# Editing a nanobody against a DUF2251 domain-containing protein

Target, a DUF2251 domain-containing protein from Bacillota: MMTKNHESKKELNNFLIDAISPDERWLVIFEDDGETGYLYFCSYNSDNQKYKILDHLWIYNQIKPAIQECNFVNIVWSHDSTKVCLVVDGECWGILDIKIKRKLAAPRKENSIKTIERIKWDNGLTRSDGDELRTI

Starting nanobody, numbered sequentially along the chain: QVQLQESGGGLVQAGGSLRLSCAASGTIGTIGPMGWYRQAPGKERELVAGILLSGRAKYADSVKSRFTISRDNAKNTVYLQMNSLKPEDTAVYYCAAFVVLGGRRDYWGQGTQVTVSS

In silico complex, binder last:
Amino acid sequence: MMTKNHESKKELNNFLIDAISPDERWLVIFEDDGETGYLYFCSYNSDNQKYKILDHLWIYNQIKPAIQECNFVNIVWSHDSTKVCLVVDGECWGILDIKIKRKLAAPRKENSIKTIERIKWDNGLTRSDGDELRTI
Amino acid sequence: QVQLQESGGGLVQAGGSLRLSCAASGTIGTIGPMGWYRQAPGKERELVAGILLSGRAKYADSVKSRFTISRDNAKNTVYLQMNSLKPEDTAVYYCAAFVVLGGRRDYWGQGTQVTVSS
């Protein structure tokens, strides 16, 4: 008999990762609290390693499969420190554009954000790239 | 580097109250989520209550409405108010802190005993 009925509601966070911007001015944290996924945008002071949450982006409320079952979850900054994306298994699930102060979340259906090409991400996203990524 | 010190445990009769405190010290940046876990003899450690990065509180089902977690960020201290205590709440209570900056690091206190007599 298989004993895979183990339930673990024993942890505060299912997922908790961060990424500091290339210019060391900003910090983004992804937190999955067991239900809801958020991307937090923070000011960051490299001298004393302190940060302050300035804003957030709601990514999801419940997903299947659960976030800890995904193979690749990472926060990716544009080289110029103006844009940042949560990438889950090759797909961009949310973007914060600091230069134009936009927050973009990916819809989960036919209008979802698609994989961002590496060259576009390395060179930074433009406003039209952001609008194209978020489709209805 | 981060050191967590629990206090406020002890012996209390069923129906009584206790307030646990956990102070964080050491050379640290901003501490992320903080919370309380407990471990009864012969059982696995389990989450009791925690404060997420958002400031939202999360509780185990067994302690909802009876326990309240709060945090004083200026003092890097988290509190657990435990009301209507039951013998089933008897455990060692551990404070935990999760620092997120260039990778996640988990810090744990030494634990404080809570004993609820019937």

All structures and outcomes here were computed, and no affinity was measured.

## The CDRs and the target's Lys10–Asn14 loop

The first candidate combined K58R in CDR2 with R104Y in CDR3. Lys58 had hydrogen-bonded to the target backbone at Glu11, Leu12 and Asp33, while Arg104 lay against the target's Leu16. Predicted affinity declined sharply. Tyr104 still reached Leu16, but Arg58 kept only the Asp33 bond, and framework contacts with the target's Lys10 and Glu11 were lost. A looser hold on this loop may have been responsible.

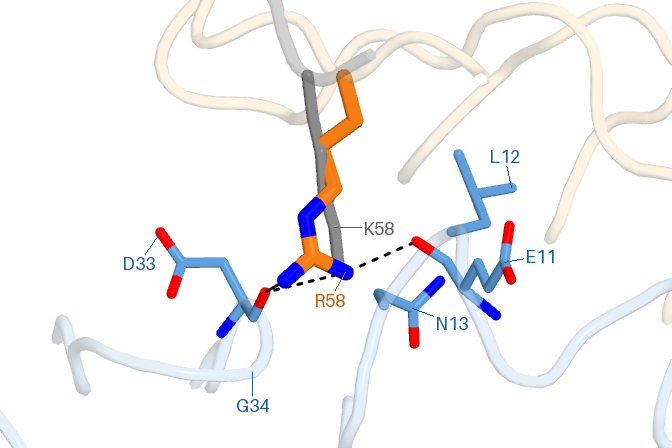
K58R beside target Glu11, Leu12 and Asp33, with the old side chain gray, the new one orange and target residues blue. Here and below, any dashes link polar atoms that lie close in one sampled model; the text follows the consensus of the predictions, so the two can differ.

Next came T30I in CDR1, G50V in CDR2 and F98L in CDR3. Thr30 had hydrogen-bonded to the target's Tyr51 backbone, Gly50 grazed its Leu12, and Phe98 rested on that leucine. The model indicated a much weaker interface. No reliable pose emerged, so contacts could not explain the result.

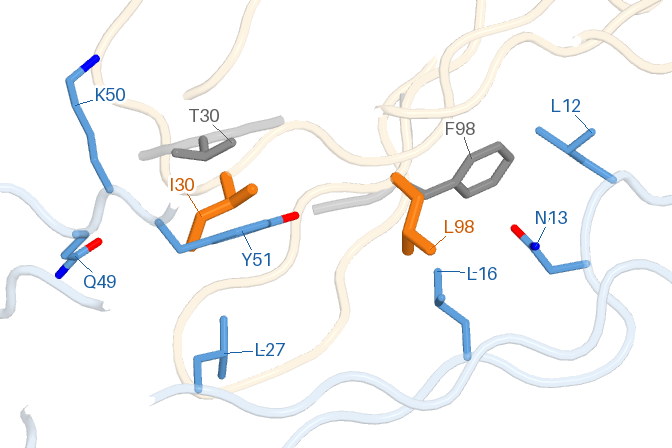
T30I and F98L laid onto the earlier pose, near target Leu12, Leu16 and Tyr51.

Another candidate joined L52F in CDR2 with F98L and L101R in CDR3. Leu52 had touched the target's Leu12, Glu31 and Asp33, Phe98 its Leu12, and Leu101 its Ile20, Leu27, Tyr44 and Gln49. The complex was predicted to form more readily, and this became the baseline. In a shifted pose, Phe52 additionally reached target Asn14, Leu98 moved to Leu16, and Arg101 formed a salt bridge with Asp18. Broader ring contact and charge pairing could both have helped.

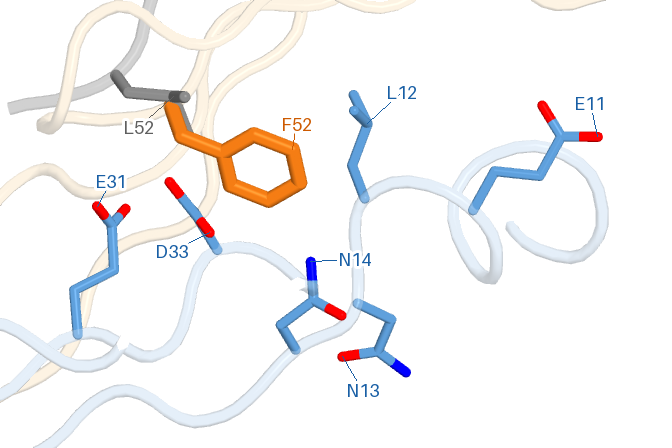
L52F among target Leu12, Asn14, Glu31 and Asp33.

R104W and D106L followed in CDR3, where Arg104 now only brushed the target's Asn14 and Asp106 lay against its Lys9. Modelled binding improved over the baseline, and both edits were carried forward. Trp104 and Leu106 merely skimmed target Asn5 and Leu12, respectively, and the binder's Arg101 lost its salt bridge. The contacts offered no clear explanation.

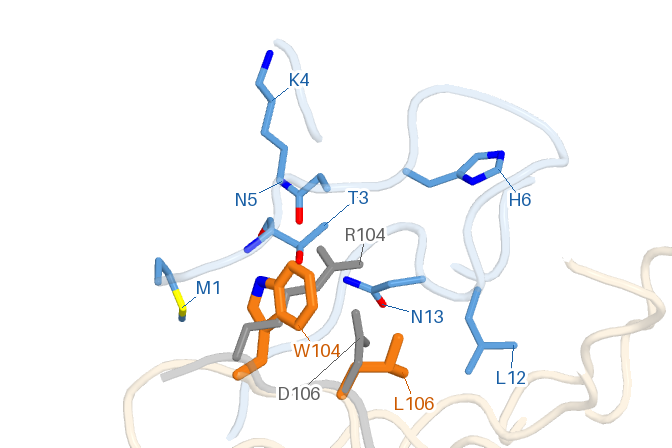
R104W and D106L near target Asn5, Leu12 and Asn13.

## CDR2 and the target's Glu31–Asp33 edge

G32N in CDR1 was paired with L53H in CDR2. Gly32 had grazed the target's Leu16 and Glu31, while Leu53 touched its Ile29 and Tyr40 and made a backbone hydrogen bond to Glu31. The edits were expected to lower binding substantially. The pose shifted, Asn32 found no stable partner, and His53 met target Tyr40 and Ile53 without the Glu31 bond. A polar ring may have suited this largely hydrophobic patch poorly.

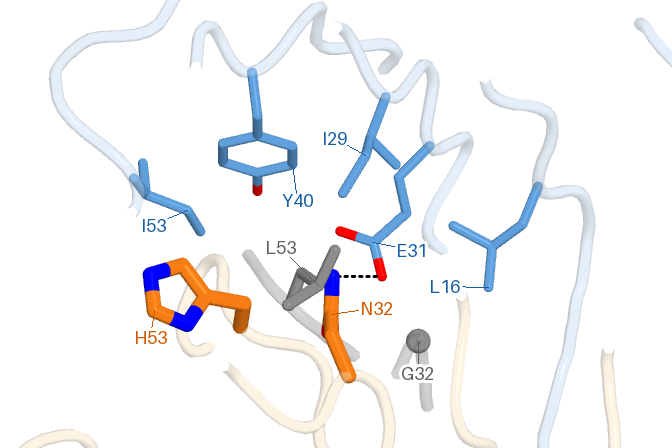
L53H and G32N with target Leu16, Ile29, Glu31, Tyr40 and Ile53.

K58I and V100T replaced a lysine bonded to the target's Glu11 backbone and a CDR3 valine resting on its Leu16. Computed affinity declined. Thr100 touched target Leu16, Ile17 and Asp18, but Ile58 scarcely reached Glu11. Both replacements for Lys58 had now lost that bond, suggesting that lysine's flexible amine suited the backbone there.

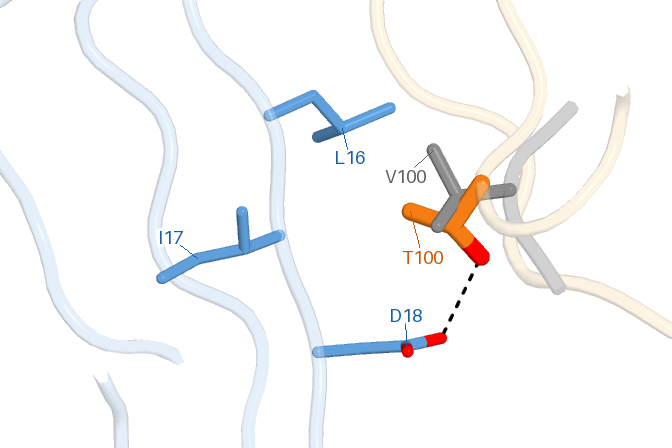
V100T beside target Leu16, Ile17 and Asp18.

F52W, L98V and R101G came together. Phe52 had spanned the target's Asn13, Asn14, Glu31 and Asp33, Leu98 touched its Asn13, and Arg101 hydrogen-bonded to its Gln49. The modelled interface weakened. Trp52 bonded to the target's Leu12 backbone and Val98 touched Leu12 and Asn13, but Gly101 had no lasting contact. The binder's Ser54 also lost its bond to target Glu31, perhaps displaced by the larger ring nearby.

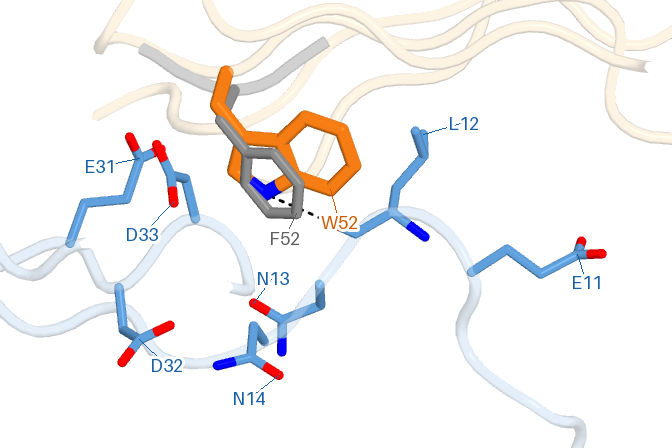
F52W with target Leu12, Asn13, Asn14, Glu31 and Asp33.

## The strands around target Asp18 and Tyr51

T30R and G103R placed arginines in CDR1 and CDR3. Thr30 had hydrogen-bonded to the target's Asp18 and touched its Ile29, whereas Gly103 had no steady partner. The complex was predicted to form less readily. Arg30 made a salt bridge with target Asp18 and reached Ile20, Leu27, Tyr44 and Tyr51, yet Arg103 engaged nothing, and the binder's Val100 left target Leu16. Removing a flexible glycine may have outweighed the new charge pair.

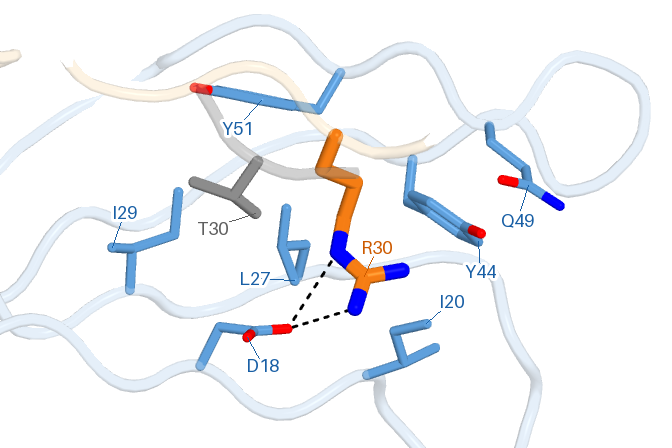
T30R among target Asp18, Ile20, Leu27, Tyr44 and Tyr51.

G29F in CDR1 and A96L at the base of CDR3 enlarged residues that had only brushed the target's Tyr51 and Leu12, respectively. Computed binding fell far below the baseline. Phe29 just skimmed target Gln49 and Tyr51, and Leu96 made no stable contact. The added bulk gained little and may have disturbed the nanobody's own structure.

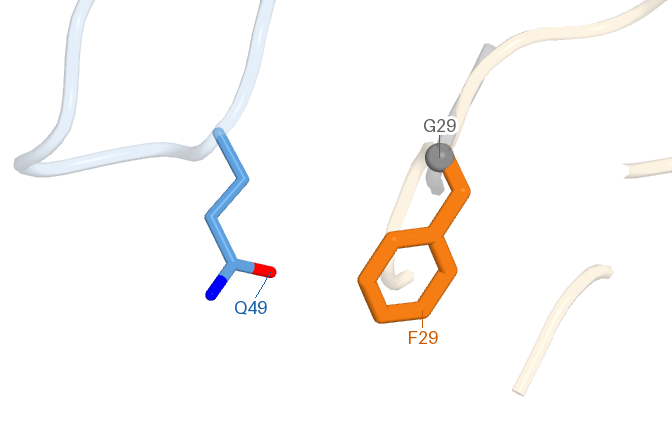
G29F near target Gln49.

I28V and T30A trimmed CDR1, where Ile28 grazed the target's Gln49 and Thr30 contacted its Asp18 and Ile29. The edits were expected to leave binding about the same, and the baseline stayed. Val28 still grazed Gln49, while Ala30 settled against target Tyr51. Threonine's hydrogen bond to Asp18 therefore seemed dispensable.

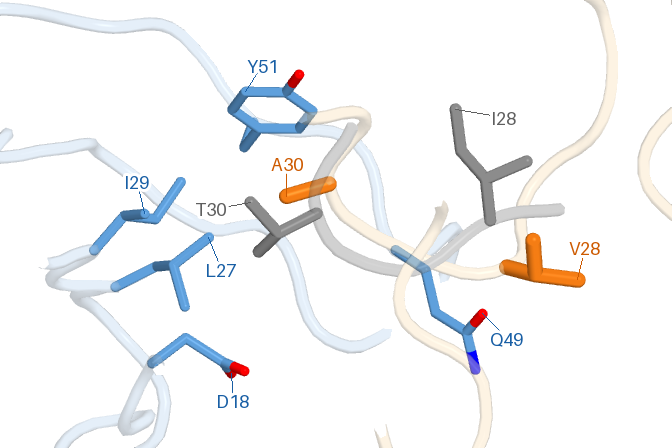
T30A and I28V near target Asp18, Ile29, Gln49 and Tyr51.

F52N and R101K removed the ring spanning the target's Asn13, Asn14, Glu31 and Asp33, along with the arginine bonded to its Gln49. Predicted affinity dropped. In a shifted pose, Asn52 touched Glu31 and hydrogen-bonded to Asp33 but missed both asparagines, while Lys101 had no steady partner. A new polar bond apparently could not offset these losses, and positive charge alone did not preserve the contact at 101.

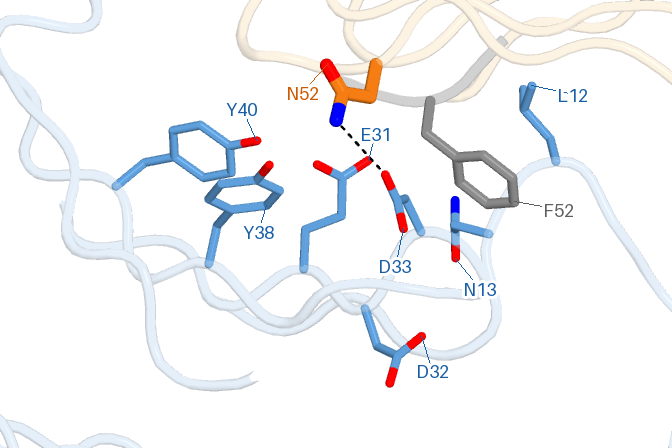
F52N near target Asn13, Glu31 and Asp33.

T30I was then combined with I31V. Thr30 had contacted the target's Asp18 and Ile29, and the backbone of Ile31 had bonded to its Tyr51. The model indicated a stronger interface, making this the baseline. Val31 had no lasting contact, but Ile30 nestled among target Ile29, Cys42, Tyr51, Lys52 and Ile53. A branched hydrocarbon plausibly suited this mostly nonpolar surface, though neither edit was tested alone. Since T30I and F98L now coexisted in the baseline, G50V became the main suspect for the second candidate's result.

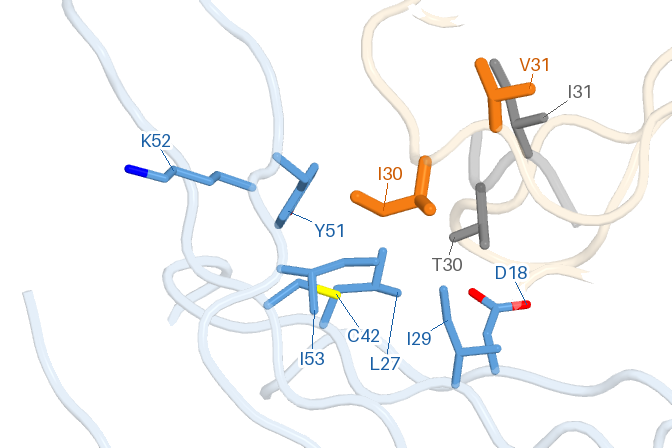
T30I and I31V beside target Ile29, Cys42, Tyr51, Lys52 and Ile53.

## The bases and turns of the CDRs

M34Y, A97W and W104L altered two loop-base residues that brushed the target's Leu12, plus the tryptophan now resting on its Leu16. The complex was predicted to form far less readily. Tyr34 reached target Asn13, Trp97 engaged nothing, and Leu104 contacted Leu16, Asp18 and Ile29. The pose shifted, however, and the binder's Ile30 lost target Ile29, Cys42 and Tyr51. Large rings at the loop bases may have repositioned the CDRs.

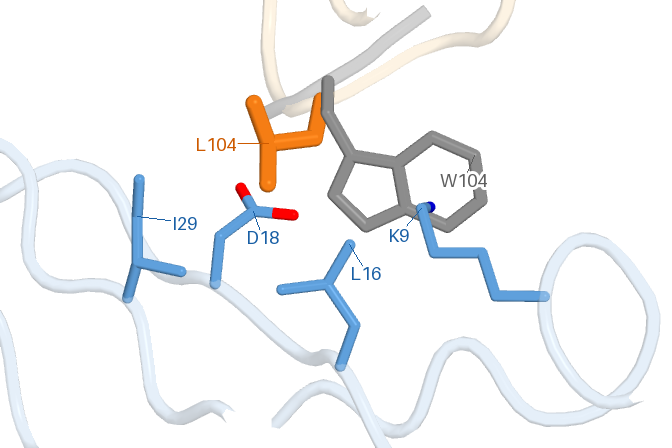
W104L with target Leu16, Asp18 and Ile29, the old binder laid onto the new pose.

F52I and S54I both changed CDR2. Phe52 had bridged the target's Asn13–Asn14 and Glu31–Asp33 stretches, while Ser54 made backbone hydrogen bonds to its Glu31 and Tyr40 and another bond to Asp33. Modelled binding deteriorated markedly against the baseline. Ile52 touched only target Glu31 and Tyr38, and Ile54 lay against Tyr38 and Tyr40 without hydrogen bonds. The pose moved and Ile30 lost much of its patch, suggesting that this turn helped position the whole nanobody.

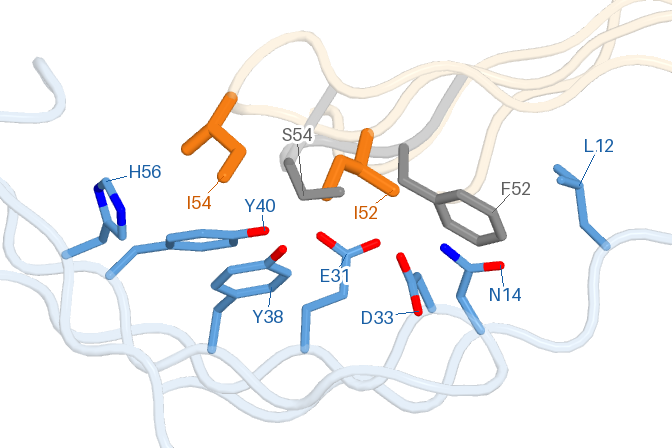
F52I and S54I near target Glu31, Asp33, Tyr38 and Tyr40.

G35L and G103S replaced a CDR1 glycine grazing the target's Leu12 and a CDR3 glycine whose backbone now bonded to its Asp18. The edits were expected to lower binding greatly. Leu35 did reach Leu12, but Ser103 lost the bond, and the shifted pose drew the binder's Ile30 off target Cys42, Lys52 and Ile53. Either site may have needed glycine's small size or backbone freedom.

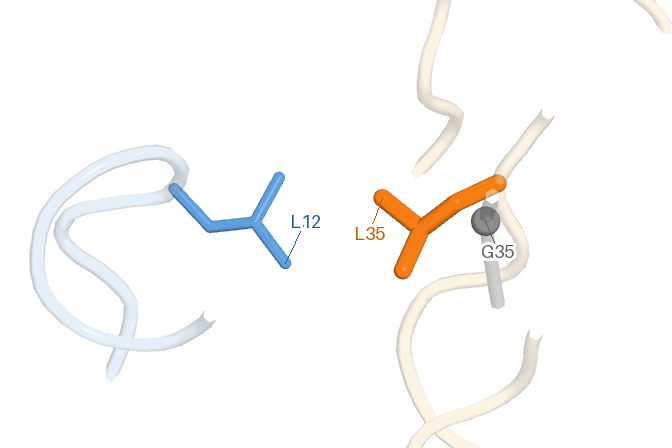
G35L beside target Leu12.

S54L and G103P changed the serine bonded to the target's Glu31, Asp33 and Tyr40 and the glycine bonded to its Asp18. Predicted affinity declined steeply. Leu54 touched target Tyr40 and His56 without those bonds, and Pro103, lacking a backbone NH to donate, made no steady contact. The binder's Ile30 again slipped from its patch. Both turns appeared to depend on small residues able to hydrogen-bond.

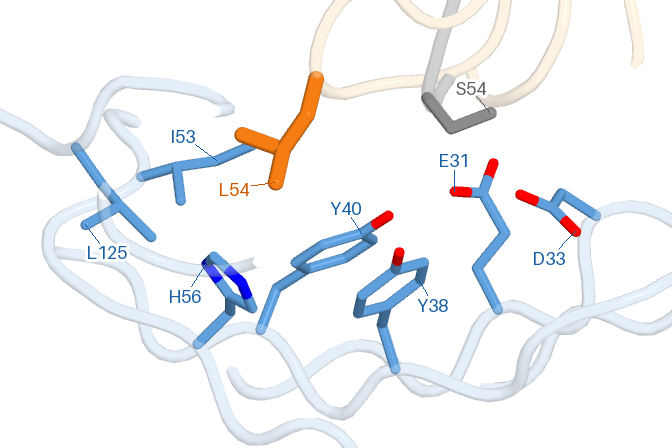
S54L near target Glu31, Asp33, Tyr40 and His56.

## The final complex

The best design carried T30I, I31V, L52F, F98L, L101R, R104W and D106L. It was predicted to bind far better than the start, with a confidently modelled interface.

Final nanobody: QVQLQESGGGLVQAGGSLRLSCAASGTIGIVGPMGWYRQAPGKERELVAGIFLSGRAKYADSVKSRFTISRDNAKNTVYLQMNSLKPEDTAVYYCAALVVRGGWRLYWGQGTQVTVSS

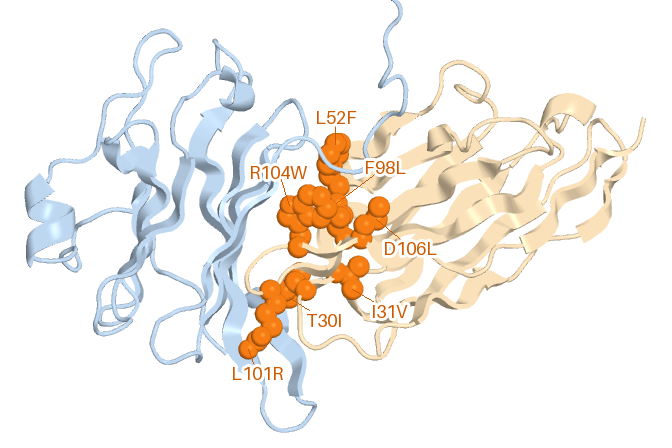
The final complex, with the target pale blue, the binder pale orange and side chains that differ from the start as orange spheres.

## What this target wants from a binder

The predictions favored a branched hydrophobic residue at binder position 30, set against target Ile29, Cys42, Tyr51 and Ile53. In CDR2, they favored phenylalanine at 52 between the target's Asn13–Asn14 and Glu31–Asp33, leucine at 53 against its Tyr40, and a small polar serine at 54 bonding to its Glu31, Asp33 and Tyr40. The binder's Lys58 held the target's Glu11 backbone, and its Arg56 paired with Glu35.

In CDR3, the favored arrangement put Val100 and Trp104 against target Leu16 and Arg101 alongside Ile20 and Tyr51, with Gly102 and Gly103 offering their backbones to Asp18.

The predictions disfavored candidates with hydrophobic replacements for Ser54, any tested substitute for Lys58 or Gly103, or added bulk at binder positions 29, 32, 34, 35, 50, 96 and 97. Because edits always came in groups, these remained inferences about individual sites. New local contacts were not favored when they came at the cost of the CDR2 hydrogen bonds or the seating of Ile30.